The target is a two-component system response regulator from a Thermoplasmatota archaeon.

Target sequence: MKKIIAVDDELDLLFTIKKVIEYSNDDYKVTTIDSGKKLFQQLKKETPDLILLDIMMPVENGWEIHKKIKSTPEWSRIPIIFISSVVDDTSKRTAREMGDDYLEKPFTFDDLNTKIKNVLNKIK

Starting nanobody, numbered sequentially along its chain: QVKLEESGGGSVQAGGSLRLSCAASGHLGSIYAMGWFRQVPGKEREGVARIRAGDGGTWYADSVRDRFTISQDNAKNTVYLQMNSLKLEDTAIYYCTLLNLPDGYVTPDNVVWGQGTQVTVSS

Here is the predicted structure of the unmutated complex.
């Protein structure tokens, strides 16, 4: 069982993301979370195999959340795929220089699935 | 627009059976899955059963496993939920759902909900 957390404040999109991922592979389980606060509560309970992290969120954006995760030894090795609306080339380059991946909204399921498989196949 | 038409709800005594239907119509693209959620007033919706359109793979909540069966008629874009050995705790509004990705993009609108049908189980 591969455990994926998806974080985004767009609840209907989160639900769709959960369904398309779990539809594609019965070994995937997606937990949907709509805030940084709830994300950190979940991480204290259980470490996922992958986090899908929206950048543009209210209160605490995805860059702030990412920094906290990477600065915490228990969580720093969790792979992250950022999900964002159109952003400039500097933001895309910054994500890749941090060793994580990036998926631009709007995205197809094929692109999402390819990125998830690439990350999860490197685990083990 | 995609439309879901639910039917088959109603009242039944504990131990009885009901069969729900849900037909999808309208501008259908690639249907990935259909299924059922239920909601008790004041509580969150919970998944009941889902069937994948491509391979017919099924999923059931633990609370309904071995009592409920989901099936599909691909020619009519219709799914059925056979509910046997009904219990008082199965009383809820049952919502049909459809996961549809007509252009392959993941969007908030890919999940379509029915209007809901009441199922009431009495002792």
């Amino acid at each position: 069982m591969k455990k994926i957390i998806a974080v985004d404040d767009e609840l209907d999109l989160l639900f769709t993301i959960k369904k398309v991922i779990e539809y594609s592979n019965d070994d995937y389980k997606v937990t949907t979370i709509d805030s940084g606060k709830k994300l950190f509560q979940q991480l204290k309970k259980e470490t996922p195999d992958l986090i899908l992290l929206d950048i543009m969120m209210p209160v605490e954006n995805g860059w702030e959340i990412h920094k906290k995760i990477k600065s915490t030894p228990e969580w720093s090795r969790i792979p992250i795929i950022f999900i964002s609306s159109v952003v400039d080339d500097t933001s895309k380059r910054t994500a890749r220089e941090m060793g994580d991946d990036y998926l631009e909204k709007p995205f197809t399921f094929d692109d999402l699935n390819t990125k998830i498989k690439n990350v999860l196949n490197k685990i083990k | 627009q995609v439309k879901l038409e639910e039917s088959g709800g109603g009242s039944v005594q504990a131990g009885g059976s009901l069969r729900l239907s849900c037909a999808a119509s309208g501008h259908l693209g690639s249907i990935y899955a259909m299924g059922w959620f239920r909601q008790v007033p004041g509580k969150e919706r919970e998944g009941v059963a889902r069937i994948r359109a491509g391979d017919g793979g099924t999923w059931y909540a633990d609370s309904v496993r071995d009592r409920f069966t989901i099936s599909q008629d691909n020619a009519k874009n219709t799914v059925y939920l056979q509910m046997n050995s009904l219990k008082l705790e199965d009383t809820a509004i049952y919502y049909c759902t459809l996961l549809n990705l007509p252009d392959g993009y993941v969007t908030p609108d890919n999940v379509v909900w029915g209007q809901g049908t009441q199922v009431t189980v009495s002792s």

All structures and changes in binding described here come from computation, and none has been measured.

What happens on changing the binder's valine 106 to tryptophan? In CDR3, Val106 nestles against the target's Thr16, Ile17, Val20, Phe107 and Phe109, and shares a backbone hydrogen bond with Phe107.

Prediction: The mutant ranks far lower than its parent, the starting design. No reliable binding arrangement emerges. A site that surrounds valine so closely probably has no room for an indole ring.

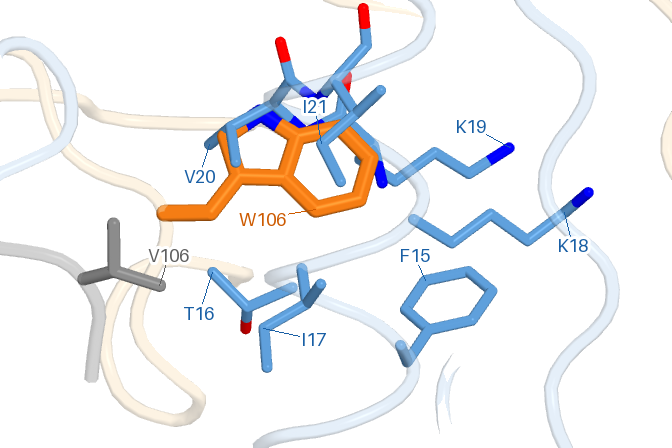
Valine 106 (gray) to tryptophan (orange), overlaid on the parent's pose, with target residues in blue, including Thr16, Ile17 and Val20. Dashes in these pictures mark polar contacts in a single prediction; the discussion ignores those that don't recur across predictions.

In CDR2, the binder's Arg52 forms a salt bridge with target Asp26. How does arginine 52 to tryptophan fare?

Prediction: Predicted binding is much weaker, and the mutant cannot be placed with confidence. Losing the positive charge may be costly, as may the rigid bulk that replaces it.

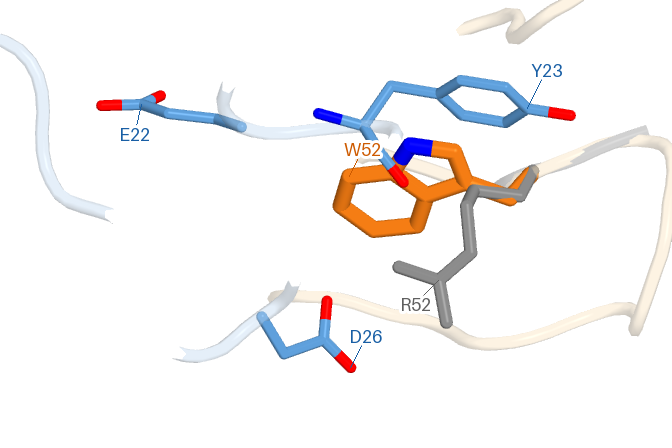
Arginine 52 to tryptophan, overlaid on the parent's pose, near target Glu22, Tyr23 and Asp26.

What about arginine 52 to tyrosine, replacing the same partner of target Asp26?

Prediction: This mutant is disfavored by the calculation, and its placement is uncertain. Tyrosine can donate a hydrogen bond, but presumably cannot stand in for arginine's charge and flexible reach.

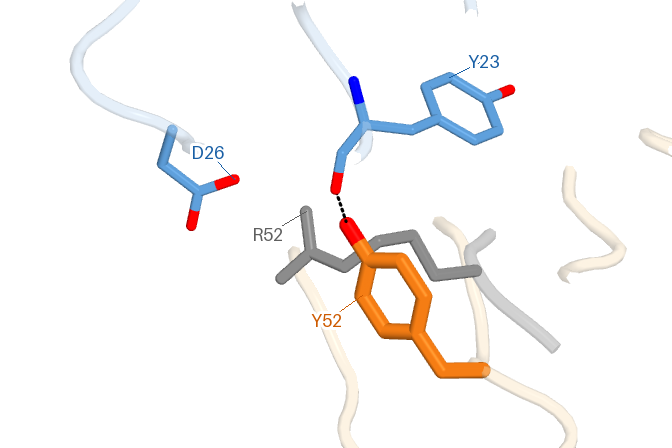
Arginine 52 to tyrosine, with target Tyr23 and Asp26.

The binder's Thr107, in CDR3, hydrogen-bonds through its backbone to target Thr16. What follows from threonine 107 to leucine?

Prediction: The mutant ranks higher and becomes the parent. Leu107 keeps the same bond, as a backbone interaction can survive a change of side chain. The contacts do not explain the gain.

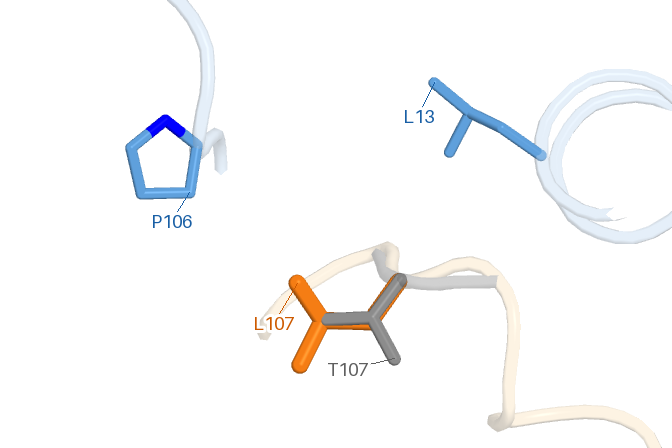
Threonine 107 to leucine, with target Leu13 and Pro106.

Next door, the binder's Pro108 rests on the target's helical Asp12 and Leu13. What does proline 108 to histidine do?

Prediction: It is predicted to bind worse. His108 touches the same pair, but binder Arg52 loses target Tyr23 and Asp26, and binder Val111 loses Thr16, while binder Arg50 picks up Tyr23. Proline's rigidity may hold the loop in a shape that seats the wider interface.

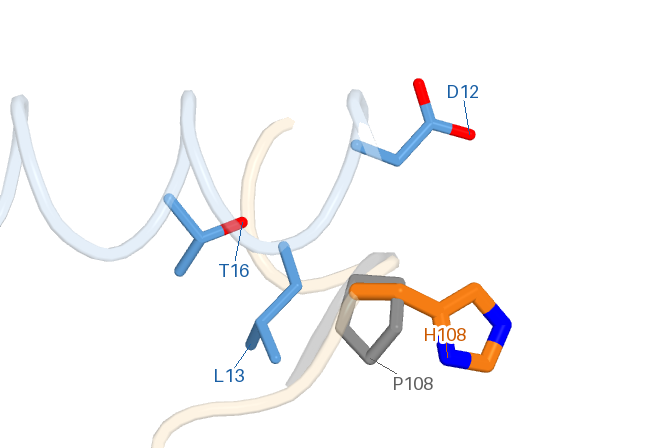
Proline 108 to histidine, with target Asp12, Leu13 and Thr16.

How does the binder respond to tyrosine 105 to serine? This CDR3 ring lies along a target loop, against Pro106, Phe107 and Thr108.

Prediction: The mutant ranks lower. Ser105 only grazes Phe107 and Thr108, and binder Arg50 replaces Arg52 against target Tyr23. Serine is probably too small to cover the surface that the ring buries.

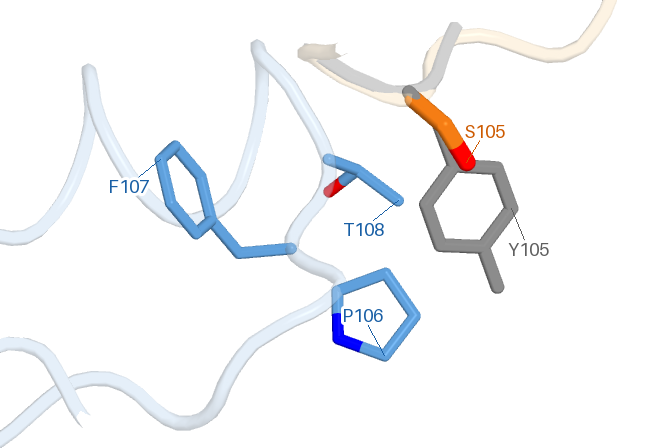
Tyrosine 105 to serine, with target Pro106, Phe107 and Thr108.

The binder's Leu99, early in CDR3, meets the target's helical Lys19, Val20 and Tyr23. What comes of leucine 99 to phenylalanine?

Prediction: The calculation strongly disfavors it and settles on no dependable complex. Both side chains are hydrophobic, so the likely difficulty is fitting a larger, flat ring against the helix.

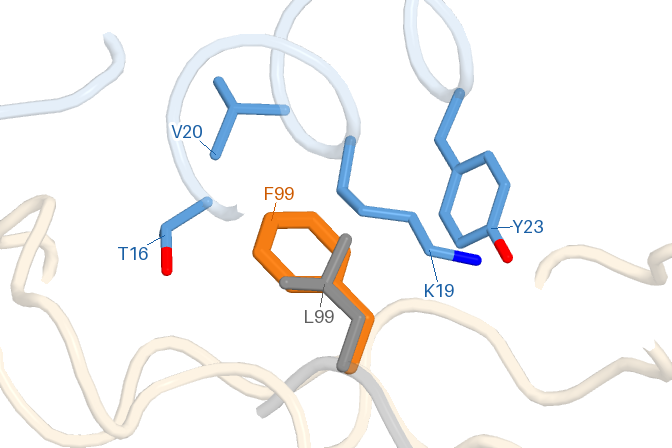
Leucine 99 to phenylalanine, with target Thr16, Lys19, Val20 and Tyr23.

And valine 106 to tyrosine, where the binder sits among target Thr16, Ile17, Val20, Phe107 and Phe109?

Prediction: Predicted binding is far weaker, with no trustworthy structure to inspect. Tyrosine and tryptophan together suggest that this hollow between the target's helices and loop is too tight for a large aromatic.

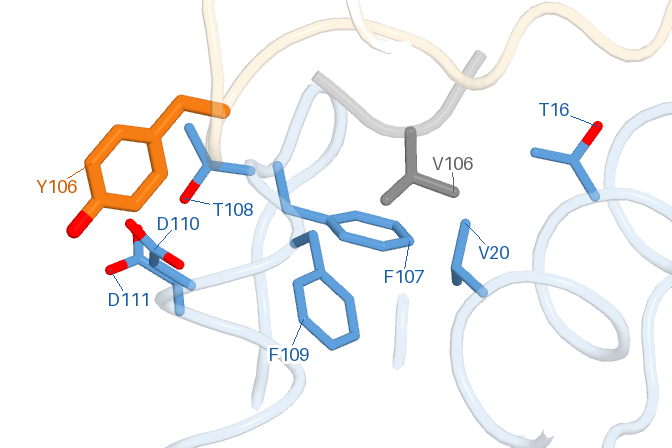
Valine 106 to tyrosine, overlaid on the parent's pose, with target residues including Thr16, Val20, Phe107 and Phe109.

In the parent carrying Leu107, Arg52 leans on target Tyr23 as well as pairing with Asp26. What does arginine 52 to tryptophan do here?

Prediction: The mutant ranks far lower, and its position on the target is unresolved. All the aromatic replacements tried here lose ground, which points to a preference for a flexible, charged side chain.

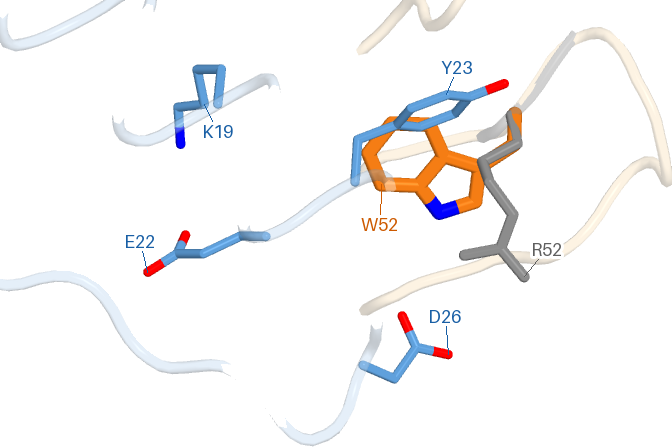
Arginine 52 to tryptophan, overlaid on the parent's pose, near target Lys19, Glu22, Tyr23 and Asp26.

Late in CDR3, the binder's Val111 touches target Phe15 and Thr16. What is the effect of valine 111 to phenylalanine?

Prediction: This mutant is predicted to bind better, so Phe111 joins Leu107 in the parent. The ring keeps Phe15, gives up Thr16 and reaches Lys19 and Tyr23. Spanning successive turns of the helix, it probably buries more nonpolar surface, including lysine's hydrocarbon stem.

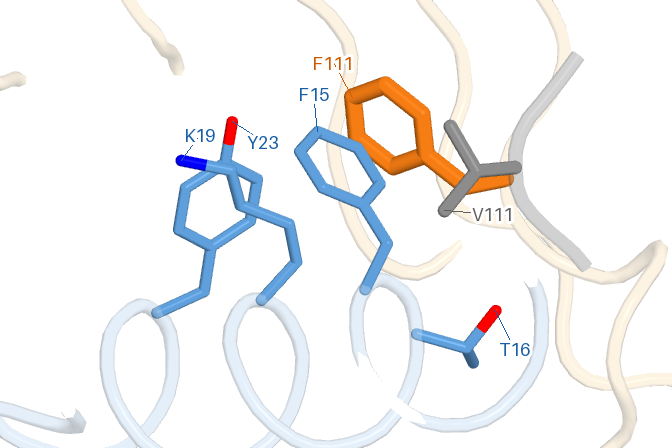
Valine 111 to phenylalanine, with target Phe15, Thr16, Lys19 and Tyr23.

The binder's Ala33, in CDR1, sits against target Tyr23. How does alanine 33 to leucine compare?

Prediction: It ranks lower than the parent. Leu33 still contacts only Tyr23, so the extra carbons find no new partner and may crowd the existing one.

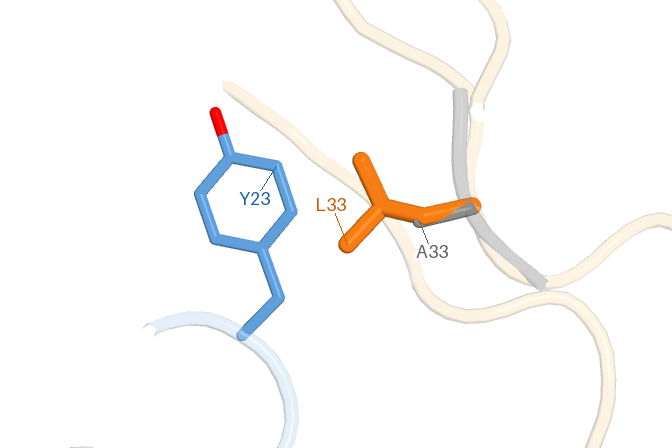
Alanine 33 to leucine, with target Tyr23.

With Phe111 in place, the binder's Leu99 touches target Val20 and Tyr23. How does leucine 99 to phenylalanine fare in this setting?

Prediction: The mutant is predicted to bind much worse. Phe99 contacts Lys19, Val20 and Tyr23; binder Ile31 gains target Phe109, while binder Tyr32 loses Tyr23. The ring may force its neighbors to shift, so added contacts need not mean a better fit.

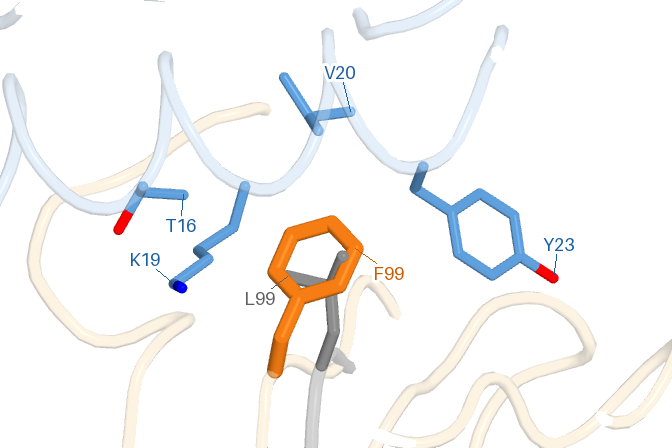
Leucine 99 to phenylalanine, beside target Thr16, Lys19, Val20 and Tyr23.

In CDR1, the binder's Ile31 makes no consistent contact with the target. What happens with isoleucine 31 to tryptophan?

Prediction: The calculation favors it, and Trp31 is carried forward with Leu107 and Phe111. The indole lies against target Tyr23 and Ser24, although binder Tyr32 loses Tyr23. The larger side chain seems to cross a gap that isoleucine leaves open.

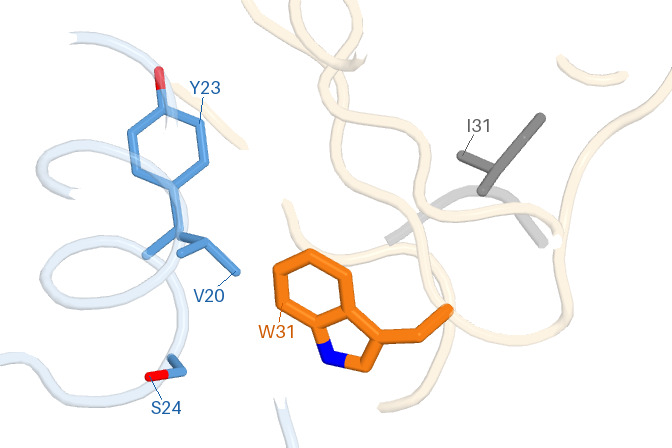
Isoleucine 31 to tryptophan, with the parent overlaid on the new pose, near target Val20, Tyr23 and Ser24.

What about aspartate 103 to asparagine, at a binder CDR3 position with no lasting target contact?

Prediction: Predicted binding is essentially unchanged, and the parent is kept. Asn103 finds no steady partner either, suggesting that the charge here matters little.

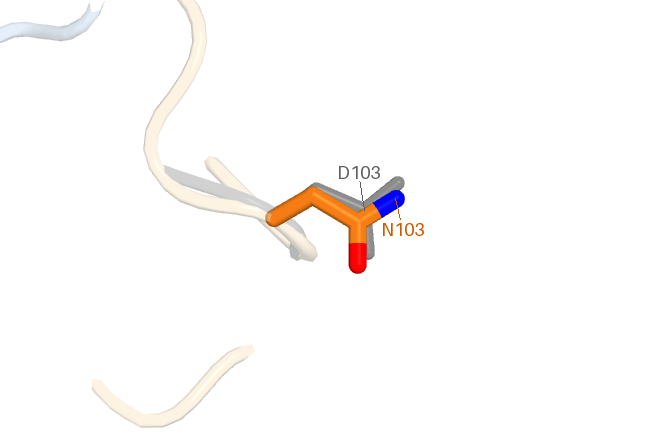
Aspartate 103 to asparagine, with no target residue near enough to draw.

The binder's Ala53, in CDR2, also lacks a regular partner on the target. What does alanine 53 to glycine bring?

Prediction: The mutant ranks about level with the parent, which stays. Gly53 remains off the interface, and a new contact between binder Trp31 and target Val20 brings no evident benefit.

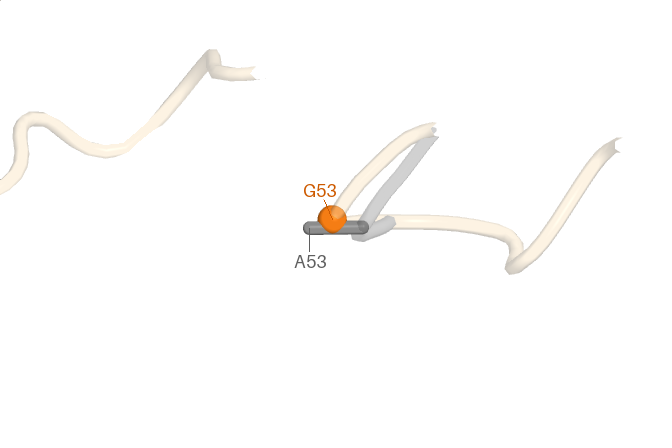
Alanine 53 to glycine, with no target residue close enough to show.

The binder's Pro108 now touches target Asp12 and Leu13 and hydrogen-bonds through its backbone to Thr16. How does proline 108 to leucine turn out?

Prediction: Predicted binding is weaker. Leu108 keeps Asp12 and Leu13 but loses the hydrogen bond, and binder Val106 slips off target Ile17. As with histidine, the loop probably misses proline's constraint.

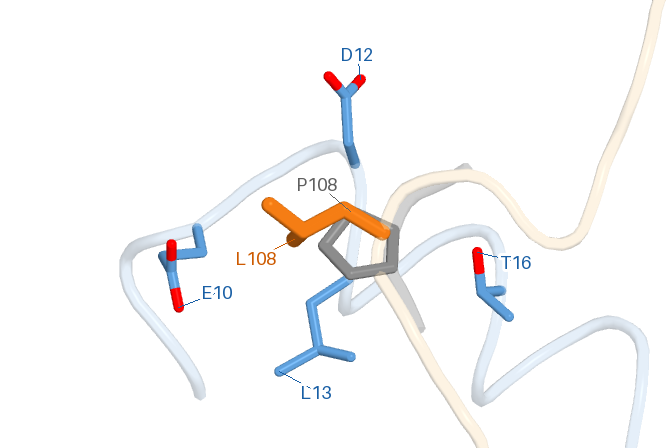
Proline 108 to leucine, with target Glu10, Asp12, Leu13 and Thr16.

The best design combines three substitutions: isoleucine 31 to tryptophan, threonine 107 to leucine and valine 111 to phenylalanine. It ranks far higher than the start, and its interface is modelled with confidence.

Final sequence: QVKLEESGGGSVQAGGSLRLSCAASGHLGSWYAMGWFRQVPGKEREGVARIRAGDGGTWYADSVRDRFTISQDNAKNTVYLQMNSLKLEDTAIYYCTLLNLPDGYVLPDNFVWGQGTQVTVSS

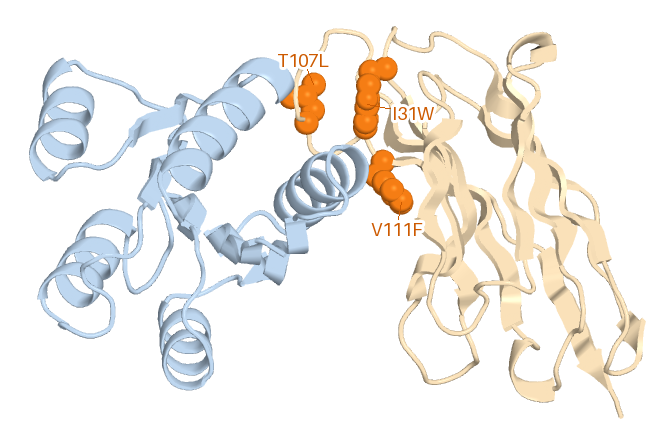
The final complex, with the target pale blue, the binder pale orange and the substituted side chains as orange spheres.

What, then, does this target want from a binder? The predictions favor hydrophobic coverage of its helical face from Asp12 to Ser24, with backbone hydrogen bonds to its Phe107 and Phe109, supplied by binder Val106 and Gly104. CDR3 carries most of the interface, with compact Val106, aliphatic Leu99, aromatic Tyr105 and rigid Pro108, while framework Phe37 and Trp113 help cover target Phe15. Large aromatics are favored at binder positions 31 and 111, where both reach target Tyr23, and leucine is favored at 107 for unclear reasons.

In CDR2, the predictions favor keeping arginine: in the final model, Arg50 pairs with target Asp26 and Arg52 bonds to the backbone of target Tyr23. They argue against aromatics at binder positions 52, 99 and 106, and against enlarging Ala33, shrinking Tyr105 or replacing Pro108. Added bulk appears to help where it reaches new surface, and to hurt where the fit is already close.